Interviewer: The target is a DksA C4-type domain-containing protein from Gammaproteobacteria.

Target sequence: MMSQMRENLLDAIGTTYQQLSSAMERGEAVHARSALSKIKLLKEKLVSAREEEKNRYLHASNSEQSCLLCKDEDDHSVVVQAWNSCEGCEVTRFRSMEAAKQALQSGGYVSMSMI

Starting antibody, numbered sequentially along each chain: VH: QVQLQESGPGLVAPSQSLSITCTVSGFSLTSSNVNWVRQPPGKGLEWLGMIYHDGVTYYNSALKSRLSISKDNSKSQVFLKMNSLHTDDTARYYCAREHYGLIAYWGQGTTVTVSS VL: DIVLTQSPASLSASVGETVTITCRASGNIIWQLAWYQQKQGKSPQLLVYYTDLLKDGVPSRFSGSGSGTQYSLKINSLQPDDFGSYYCQHNNKPRTFGGGTKLEIK

Co-folded model of the target and the binder:
């Protein structure tokens, strides 16, 4: 249920924790600090990827159809960028995030964060 | 859809052996690890052991002499065997998928009662 | 084997309060600590992994922290749905669980 990007980041986090453990066992302070810094960066990337996936929707019966929701900070409207492999991108604007999500659910879309 | 289902004997006599099968679906046993955990009635969780995607096993040190974990990748099954049962081995037994260090998907568990 | 000692063993708190559950390890577990919630009659549910990463769908009022041998789970603004038992678990080999903390809502 997790995207390939998040899986790759989790793999990198796990590997870097193993490197940290080895460095601490050998008393290699510089390598240990480097591993800790890398883990922090990887965790930040993982959290960012998860937040971005909350706004990405996939069609339940056609994986080639996807949407991205973007909130306009100035007027609080929500832009839906819908992709189709044959027709490219269509843009639709809604008054609110709630209205956009309701329209996507009615159209057979589910959030990637819920997959 | 990731699912795990435990199947065990229910009631077993002391000194006998326990065998539990974990049948999995929605993922491959060649890409994920499986952990075994038990919970005696009214008590906490106890880790029993695990089997890695490549077949390597690790066990709870206190129970290692009585435990064996194996799997059949083609049947999507993981097996737990525990020998020389005592009444205090009465518990609910769980299998759980581990993927990239996360143990997020658990079976519902199966209750095993060890009684004369 | 690394022993995880949770405290308190049980805890009562009112809705809206903030509580903290602690997990002390007998050896360094290198941030590889997870937290689980278990409601009566249900399988354990992962809340936090690698010390401070929330599993998808877990509310942000849950947070984990810690380093070395001292780790904590904090629950802000307790809700009625938060009662149950909480367990810490580390990923070293062999793995072990803490003894659990029972959280009761007043």
């Amino acid at each position: 249920m997790m995207s390939q990007m998040r899986e790759n980041l989790l793999d990198a986090i796990g590997t870097t924790y193993q490197q940290l453990s080895s460095a601490m066992e050998r008393g290699e302070a510089v390598h240990a600090r480097s591993a800790l810094s890398k883990i922090k960066l990887l965790k930040e990337k993982l959290v960012s990827a998860r937040e971005e996936e909350k706004n990405r929707y996939l069609h339940a019966s056609n994986s080639e159809q996807s949407c991205l929701l973007c909130k306009d900070e100035d007027d609080h409207s929500v832009v839906v960028q819908a992709w189709n492999s044959c027709e490219g991108c269509e843009v639709t604007r809604f008054r609110s995030m709630e209205a956009a999500k309701q329209a996507l659910q009615s159209g057979g879309y589910v959030s990637m964060s819920m997959i | 859809q990731v699912q795990l289902q435990e199947s065990g004997p229910g009631l077993v006599a002391p000194s006998q052996s326990l065998s539990i099968t974990c049948t999995v679906s929605g993922f491959s046993l060649t890409s994920s690890n499986v952990n075994w955990v038990r919970q005696p009635p009214g008590k906490g969780l106890e880790w029993l052991g695990m089997i890695y995607h490549d077949g390597v096993t690790y066990y709870n040190s206190a129970l290692k002499s009585r435990l064996s974990i194996s799997k059949d990748n083609s049947k999507s099954q993981v097996f737990l065997k525990m020998n020389s049962l005592h009444t205090d081995d009465t518990a609910r037994y769980y299998c759980a998928r581990e993927h990239y260090g996360l143990i997020a998907y658990w079976g519902q568990g199966t209750t095993v009662t060890v009684s004369s | 084997d690394i022993v995880l000692t949770q405290s308190p063993a049980s805890l009562s708190a009112s809705v809206g309060e903030t509580v903290t559950i602690t997990c002390r390890a007998s050896g360094n577990i290198i941030w590889q600590l997870a937290w689980y919630q278990q409601k009566q009659g249900k399988s354990p549910q992962l809340l936090v992994y690698y010390t401070d990463l929330l599993k998808d769908g877990v509310p942000s009022r849950f947070s984990g922290s810690g380093s070395g041998t001292q780790y904590s789970l904090k629950i802000n603004s307790l809700q009625p749905d938060d009662f149950g038992s909480y367990y810490c678990q580390h990923n070293n080999k062999p793995r072990t669980f803490g003894g659990g903390t029972k959280l009761e809502i007043k």

Designer: All structures and binding effects here are computed predictions rather than laboratory measurements.

Interviewer: The first step changes VH Tyr100 to Val and VL Ile30 to Val. What happens?

Designer: VH Tyr100 rests against the target's Glu7, Leu10 and Asp11, and VL Ile30 against its Leu20, Ser21 and Met24. The pair is expected to help greatly and becomes the template. The valines give up Asp11 and Ser21 but keep the other contacts. Compact side chains may fit these helical surfaces better, though either mutation could be responsible.

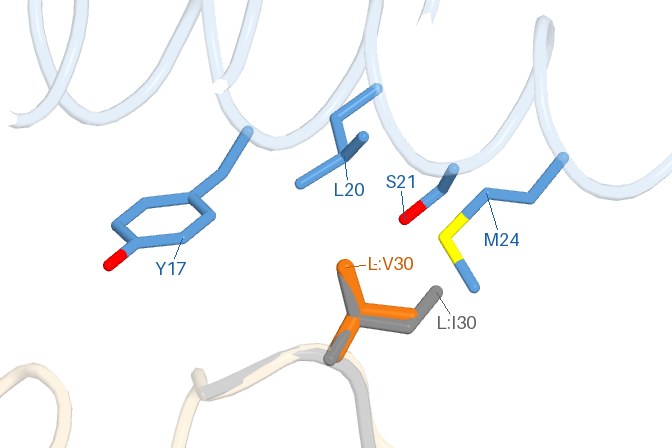
VL Ile30 to Val near target Tyr17, Leu20, Ser21 and Met24, with the old side chain gray, the new orange and target residues blue. Each close-up shows one of several predicted models, with close polar atoms joined by dashes; some don't hold up in repeat predictions, and the text doesn't count them.

Interviewer: What about VH His99 to Gln with VL Asn92 to Gln?

Designer: VH His99 hydrogen-bonds to target Glu7; VL Asn92 has no steady partner. The predicted effect is strongly negative. The bond survives, but VL Val30 leaves target Leu20 and Met24, and VL Trp31 leaves Leu36. That rearranged hydrophobic packing may be the cost.

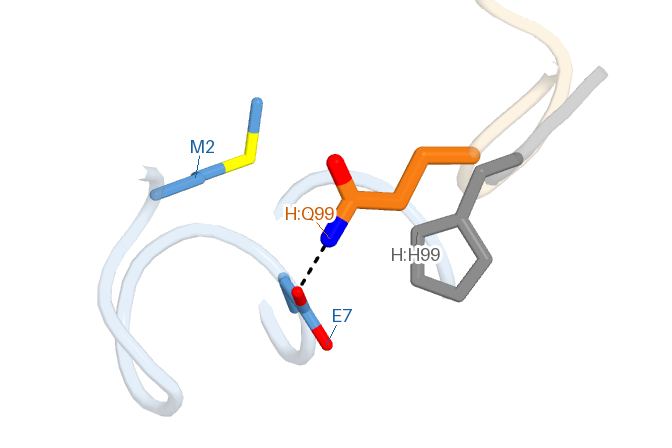
VH His99 to Gln beside target Met2 and Glu7.

Interviewer: And VH Val100 to Lys, VL Tyr49 to Met and VL Asp56 to Trp?

Designer: The first two touch target Leu10, the valine also Glu7, while VL Asp56 forms salt bridges with target Arg6 and Arg50. This is expected to hurt. The methionine keeps Leu10, but the lysine moves to Gly14. The tryptophan meets Arg6, Leu10 and Leu46, which probably cannot make up for the lost charge pairing.

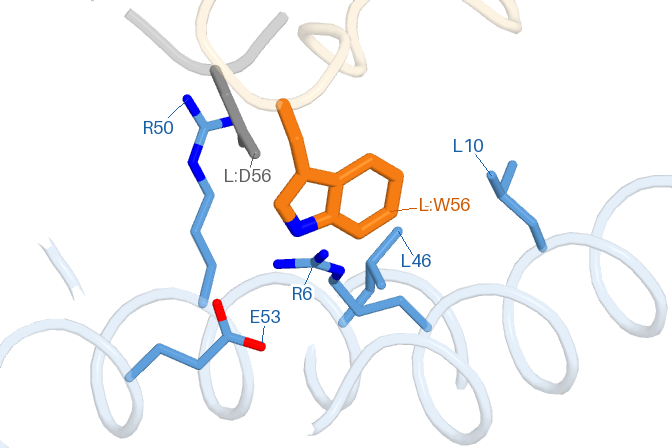
VL Asp56 to Trp among target Arg6, Leu10, Leu46 and Arg50.

Interviewer: Suppose VL takes Val30 to Pro, Tyr49 to Arg and Leu53 to Asp.

Designer: These contact target Leu20 and Met24, Leu10, and Lys43 and Leu46, respectively. The step is predicted to destabilize the complex severely. No reliable binding arrangement emerges, perhaps because two charges land on greasy surfaces while proline constrains a loop.

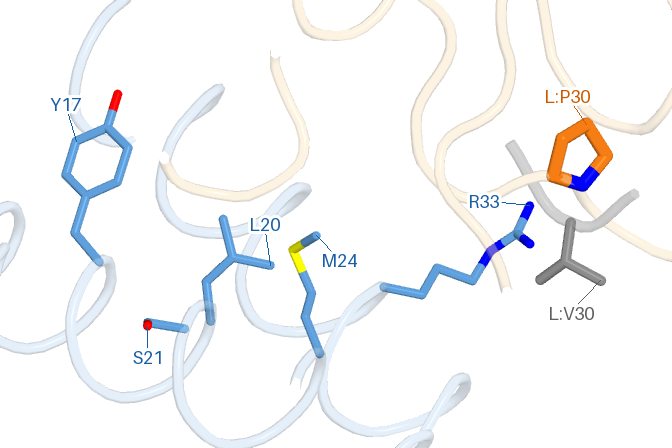
VL Val30 to Pro near target Tyr17, Leu20 and Met24.

Interviewer: How about VL Tyr50 to Phe and VL Leu53 to Ser?

Designer: VL Tyr50 lies against target Ile13 and Tyr17, its backbone hydrogen-bonding to Lys43. VL Leu53 covers Lys43 and Leu46. The predicted effect is very negative, and the antibody's placement becomes uncertain. Losing the hydroxyl, the leucine's nonpolar bulk, or both could matter.

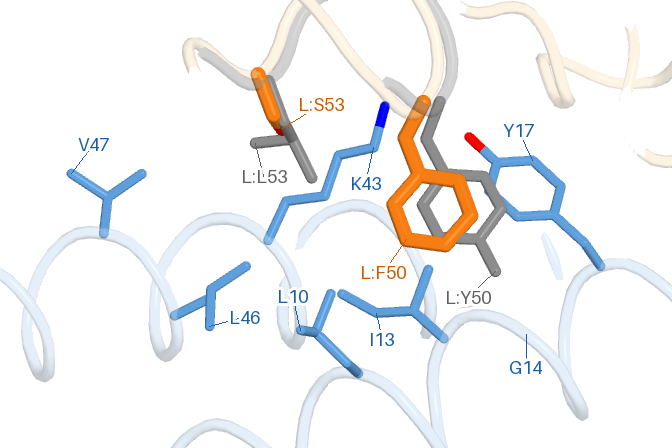
VL Tyr50 to Phe and Leu53 to Ser, overlaid on the template's pose near target Ile13, Tyr17, Lys43 and Leu46.

Interviewer: What if VL instead gets Tyr50 to Ala and Leu53 to Tyr?

Designer: The originals flank target Lys43 in CDR-L2. This is expected to hurt badly, and the docking is unresolved. A ring at VL 53 presumably cannot replace the one removed from Ile13 and Tyr17.

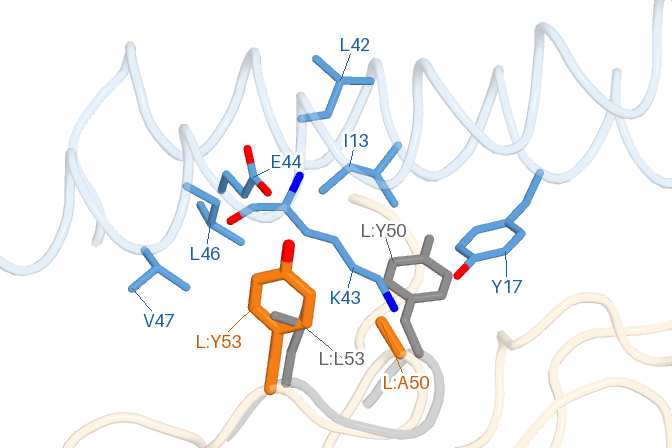
VL Tyr50 to Ala and Leu53 to Tyr, overlaid on the template's pose near target Ile13, Tyr17 and Lys43.

Interviewer: And VH Val100 to Leu with VL Tyr50 to Gly?

Designer: The valine touches target Glu7 and Leu10, the tyrosine Ile13 and Tyr17. The predicted effect is sharply negative, with no trustworthy pose. Glycine probably leaves a gap, and leucine may fit poorly too.

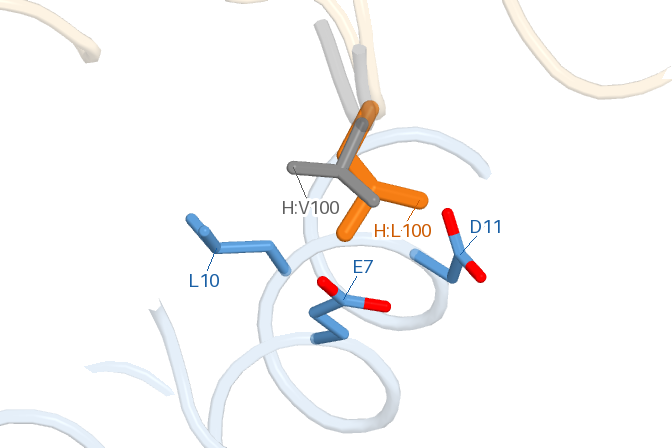
VH Val100 to Leu, overlaid on the template's pose by target Glu7, Leu10 and Asp11.

Interviewer: What do VL Asp52 to Glu and VL Leu54 to Asp do?

Designer: VL Asp52 pairs with target Lys43, and the VL Leu54 backbone bonds to Arg50. They are predicted to destabilize the complex greatly. Both interactions persist, so the contacts don't explain it.

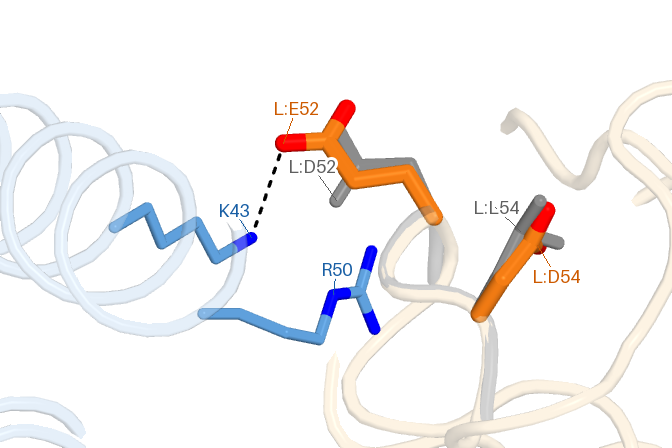
VL Asp52 to Glu and Leu54 to Asp beside target Lys43 and Arg50.

Interviewer: Consider VL Tyr50 to Gln with VL Leu54 to Lys.

Designer: The tyrosine covers target Ile13 and Tyr17, and the leucine's backbone holds Arg50. The pair is expected to hurt considerably and yields no dependable pose. Glutamine lacks a broad packing face, and lysine may repel the target's nearby positive charges.

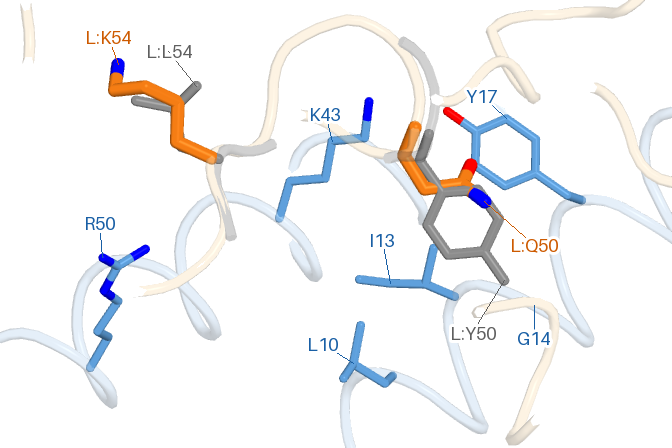
VL Tyr50 to Gln and Leu54 to Lys, overlaid on the template's pose near target Ile13, Tyr17 and Arg50.

Interviewer: How does VH respond to Val56 to Thr, His99 to Gln and Gly101 to Arg?

Designer: Of these, only VH His99 has a steady partner, target Glu7. The step is predicted to stabilize the complex, and all three mutations enter the template. VH Arg101 forms a salt bridge with target Asp11, lies over Gly14 and hydrogen-bonds to Gln18. The glutamine only grazes the target, and the threonine makes no lasting contact. The arginine's reach and charge plausibly explain the gain, though it is not tested alone.

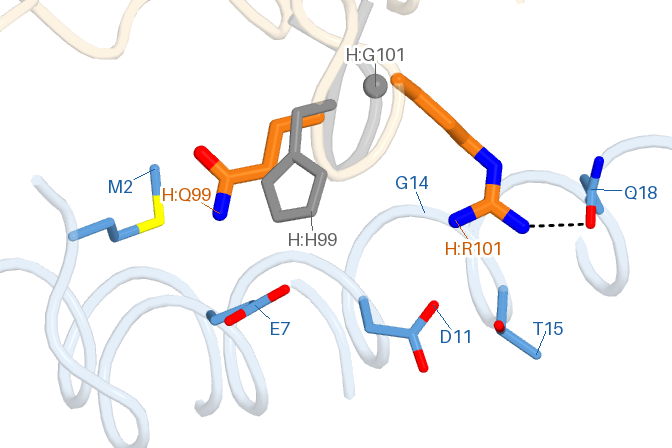
VH Gly101 to Arg and His99 to Gln near target Glu7, Asp11, Gly14 and Gln18.

Interviewer: What about VH Leu102 to Ile, VL Tyr50 to Phe and VL Lys55 to Ala?

Designer: The leucine touches target Leu10, and the lysine brushes Arg50. The tyrosine now spans Ile13, Gly14 and Tyr17 while bonding to Lys43. The predicted effect is strongly negative. Phenylalanine keeps the packing, but the Lys43 bond disappears, as do VH Arg101's contacts. Even conservative swaps seem able to disturb the polar network.

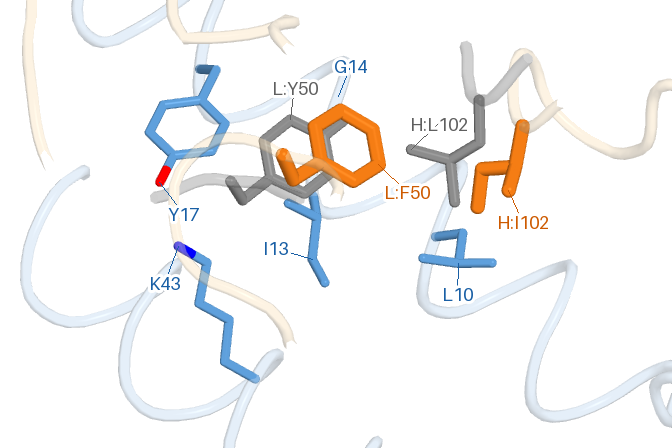
VL Tyr50 to Phe and VH Leu102 to Ile near target Leu10, Ile13, Tyr17 and Lys43.

Interviewer: And VH Tyr105 to Ser with VL Tyr50 to Asn?

Designer: VH Tyr105 only skims target Met1, whereas VL Tyr50 sits against Ile13, Gly14 and Tyr17. This is expected to hurt a great deal, leaving the pose in doubt. Losing the more engaged VL ring is the likelier cause.

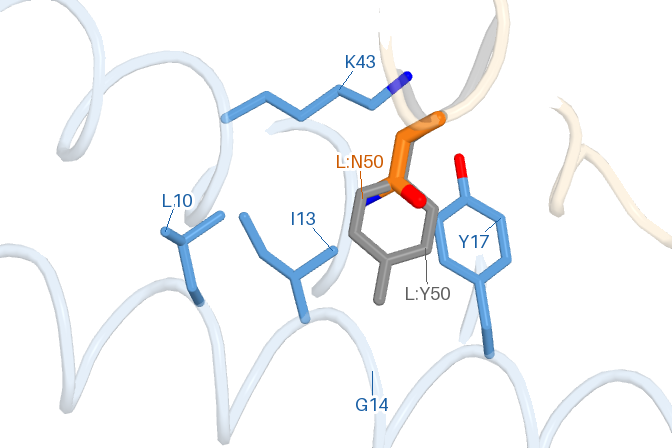
VL Tyr50 to Asn, overlaid on the template's pose near target Ile13, Gly14 and Tyr17.

Interviewer: Suppose VL takes Gln32 to Val and Lys55 to Trp.

Designer: The glutamine touches target Tyr17 and now hydrogen-bonds to Ser21; the lysine hardly reaches Arg50. Together they are predicted to destabilize the complex markedly. Valine, short and nonpolar, keeps neither contact, and the VL Leu54 bond to Arg50 goes too. The tryptophan finds target Met2, apparently too little compensation.

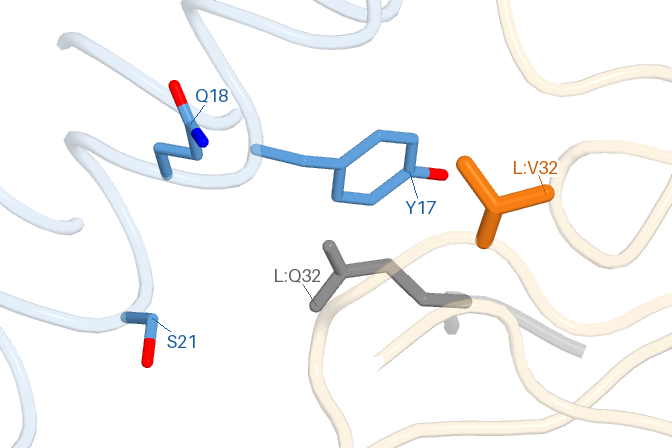
VL Gln32 to Val beside target Tyr17, Gln18 and Ser21.

Interviewer: What comes of VH Val100 to Leu and VH Leu102 to Ile?

Designer: Both touch target Leu10, and the valine also meets Glu7 and Asp11. The predicted effect is very negative. The new leucine keeps those partners, but the isoleucine nearly loses Leu10. Side-chain shape may matter here as much as hydrophobicity.

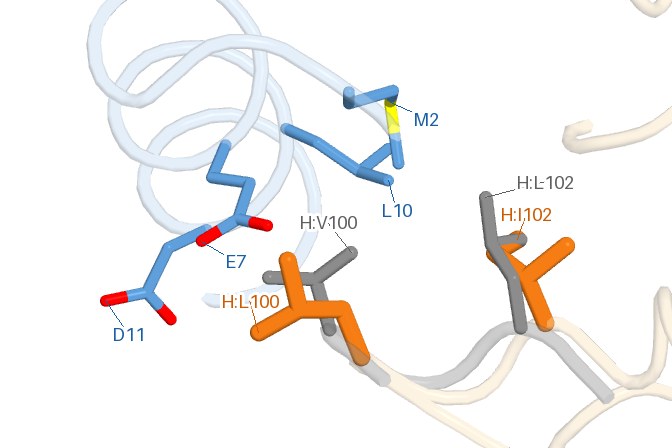
VH Val100 to Leu and Leu102 to Ile near target Glu7, Leu10 and Asp11.

Interviewer: And VL Asn28 to Met with VL Leu54 to Tyr?

Designer: The asparagine grazes target Met24, and the leucine's backbone bonds to Arg50. This is expected to hurt substantially. The bond remains and methionine finds no steady partner, so the contacts offer little explanation.

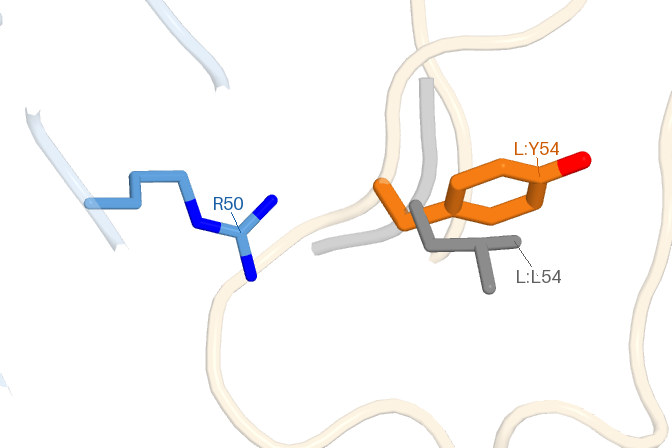
VL Leu54 to Tyr beside target Arg50.

Interviewer: How about VH Gln99 to Lys, VL Tyr50 to Leu and VL Leu53 to Ile?

Designer: The glutamine brushes target Met2 and Glu7. Both VL residues contact Lys43, the tyrosine also Ile13, Gly14 and Tyr17. The step is predicted to destabilize the complex heavily. Lysine gains a salt bridge with Glu7, but the antibody shifts, both VL positions leave Lys43, and VH Arg101 loses Asp11 and Gly14. Those losses probably outweigh the new bridge.

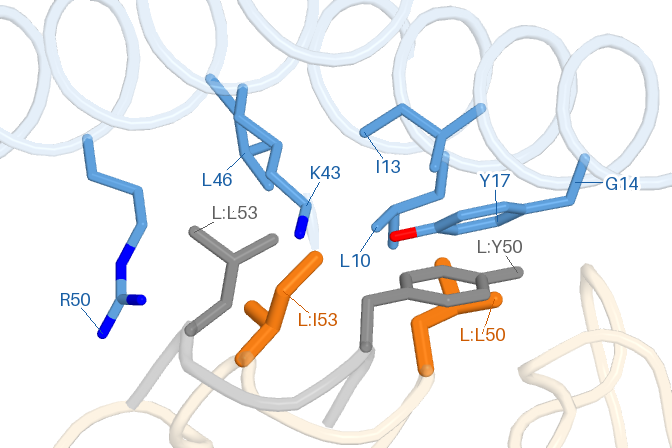
VL Tyr50 to Leu and Leu53 to Ile near target Ile13, Tyr17, Lys43 and Leu46.

Interviewer: What about VH Val100 to Ile, VH Arg101 to Phe and VL Lys55 to Glu?

Designer: The valine touches target Glu7, Leu10 and Asp11, the arginine engages Asp11, Gly14 and Gln18, and the lysine skims Arg50. The predicted effect is strongly negative. Isoleucine keeps its partners, and the glutamate's backbone bonds to Arg50. Phenylalanine covers Gly14 and Gln18 but forms neither the salt bridge nor the hydrogen bond, a likely reason for the drop.

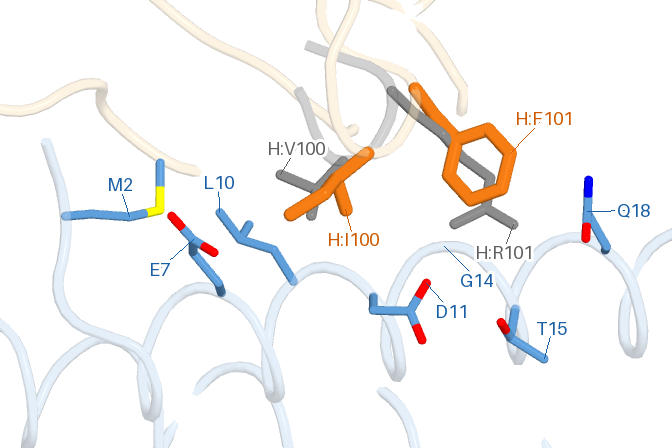
VH Val100 to Ile and Arg101 to Phe near target Leu10, Asp11, Gly14 and Gln18.

Interviewer: Which design comes out best?

Designer: The template from the tenth step, predicted to bind far better than the start. It carries VH Thr56, Gln99, Val100 and Arg101, plus VL Val30.

Final sequence: VH: QVQLQESGPGLVAPSQSLSITCTVSGFSLTSSNVNWVRQPPGKGLEWLGMIYHDGTTYYNSALKSRLSISKDNSKSQVFLKMNSLHTDDTARYYCAREQVRLIAYWGQGTTVTVSS VL: DIVLTQSPASLSASVGETVTITCRASGNIVWQLAWYQQKQGKSPQLLVYYTDLLKDGVPSRFSGSGSGTQYSLKINSLQPDDFGSYYCQHNNKPRTFGGGTKLEIK

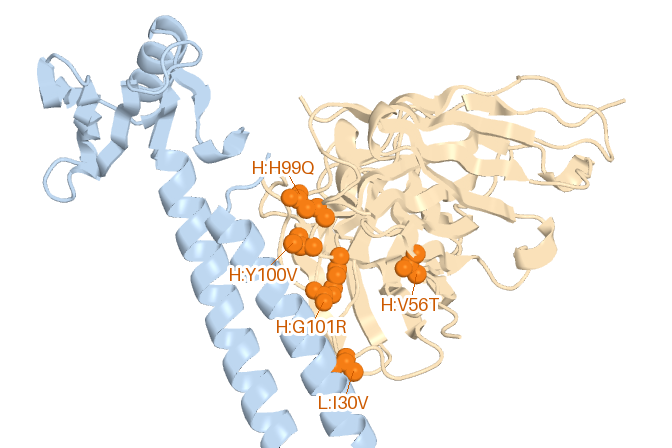
The final complex, with the target pale blue, the antibody pale orange and side chains differing from the start as orange spheres.

Interviewer: What does this target want from a binder?

Designer: The predictions favor close nonpolar packing bordered by matched charges. VH Val100, VH Leu102 and VL Tyr49 gather around target Leu10. VL Val30 and Trp31 cover the patch around Leu20, and VL Tyr50 lies across Ile13, Gly14 and Tyr17.

Among polar contacts, they favor a long positive side chain at VH 101 for target Asp11 and Gln18, and glutamine at VL 32 for Ser21. Aspartates at VL 52 and 56 meet the target's Lys43, Arg6 and Arg50.

They disfavor enlarging VH Val100, giving up salt bridges for aromatic packing, and replacing VL Tyr50, Leu53 or Leu54. Because mutations always come in groups, each single-position preference remains an inference.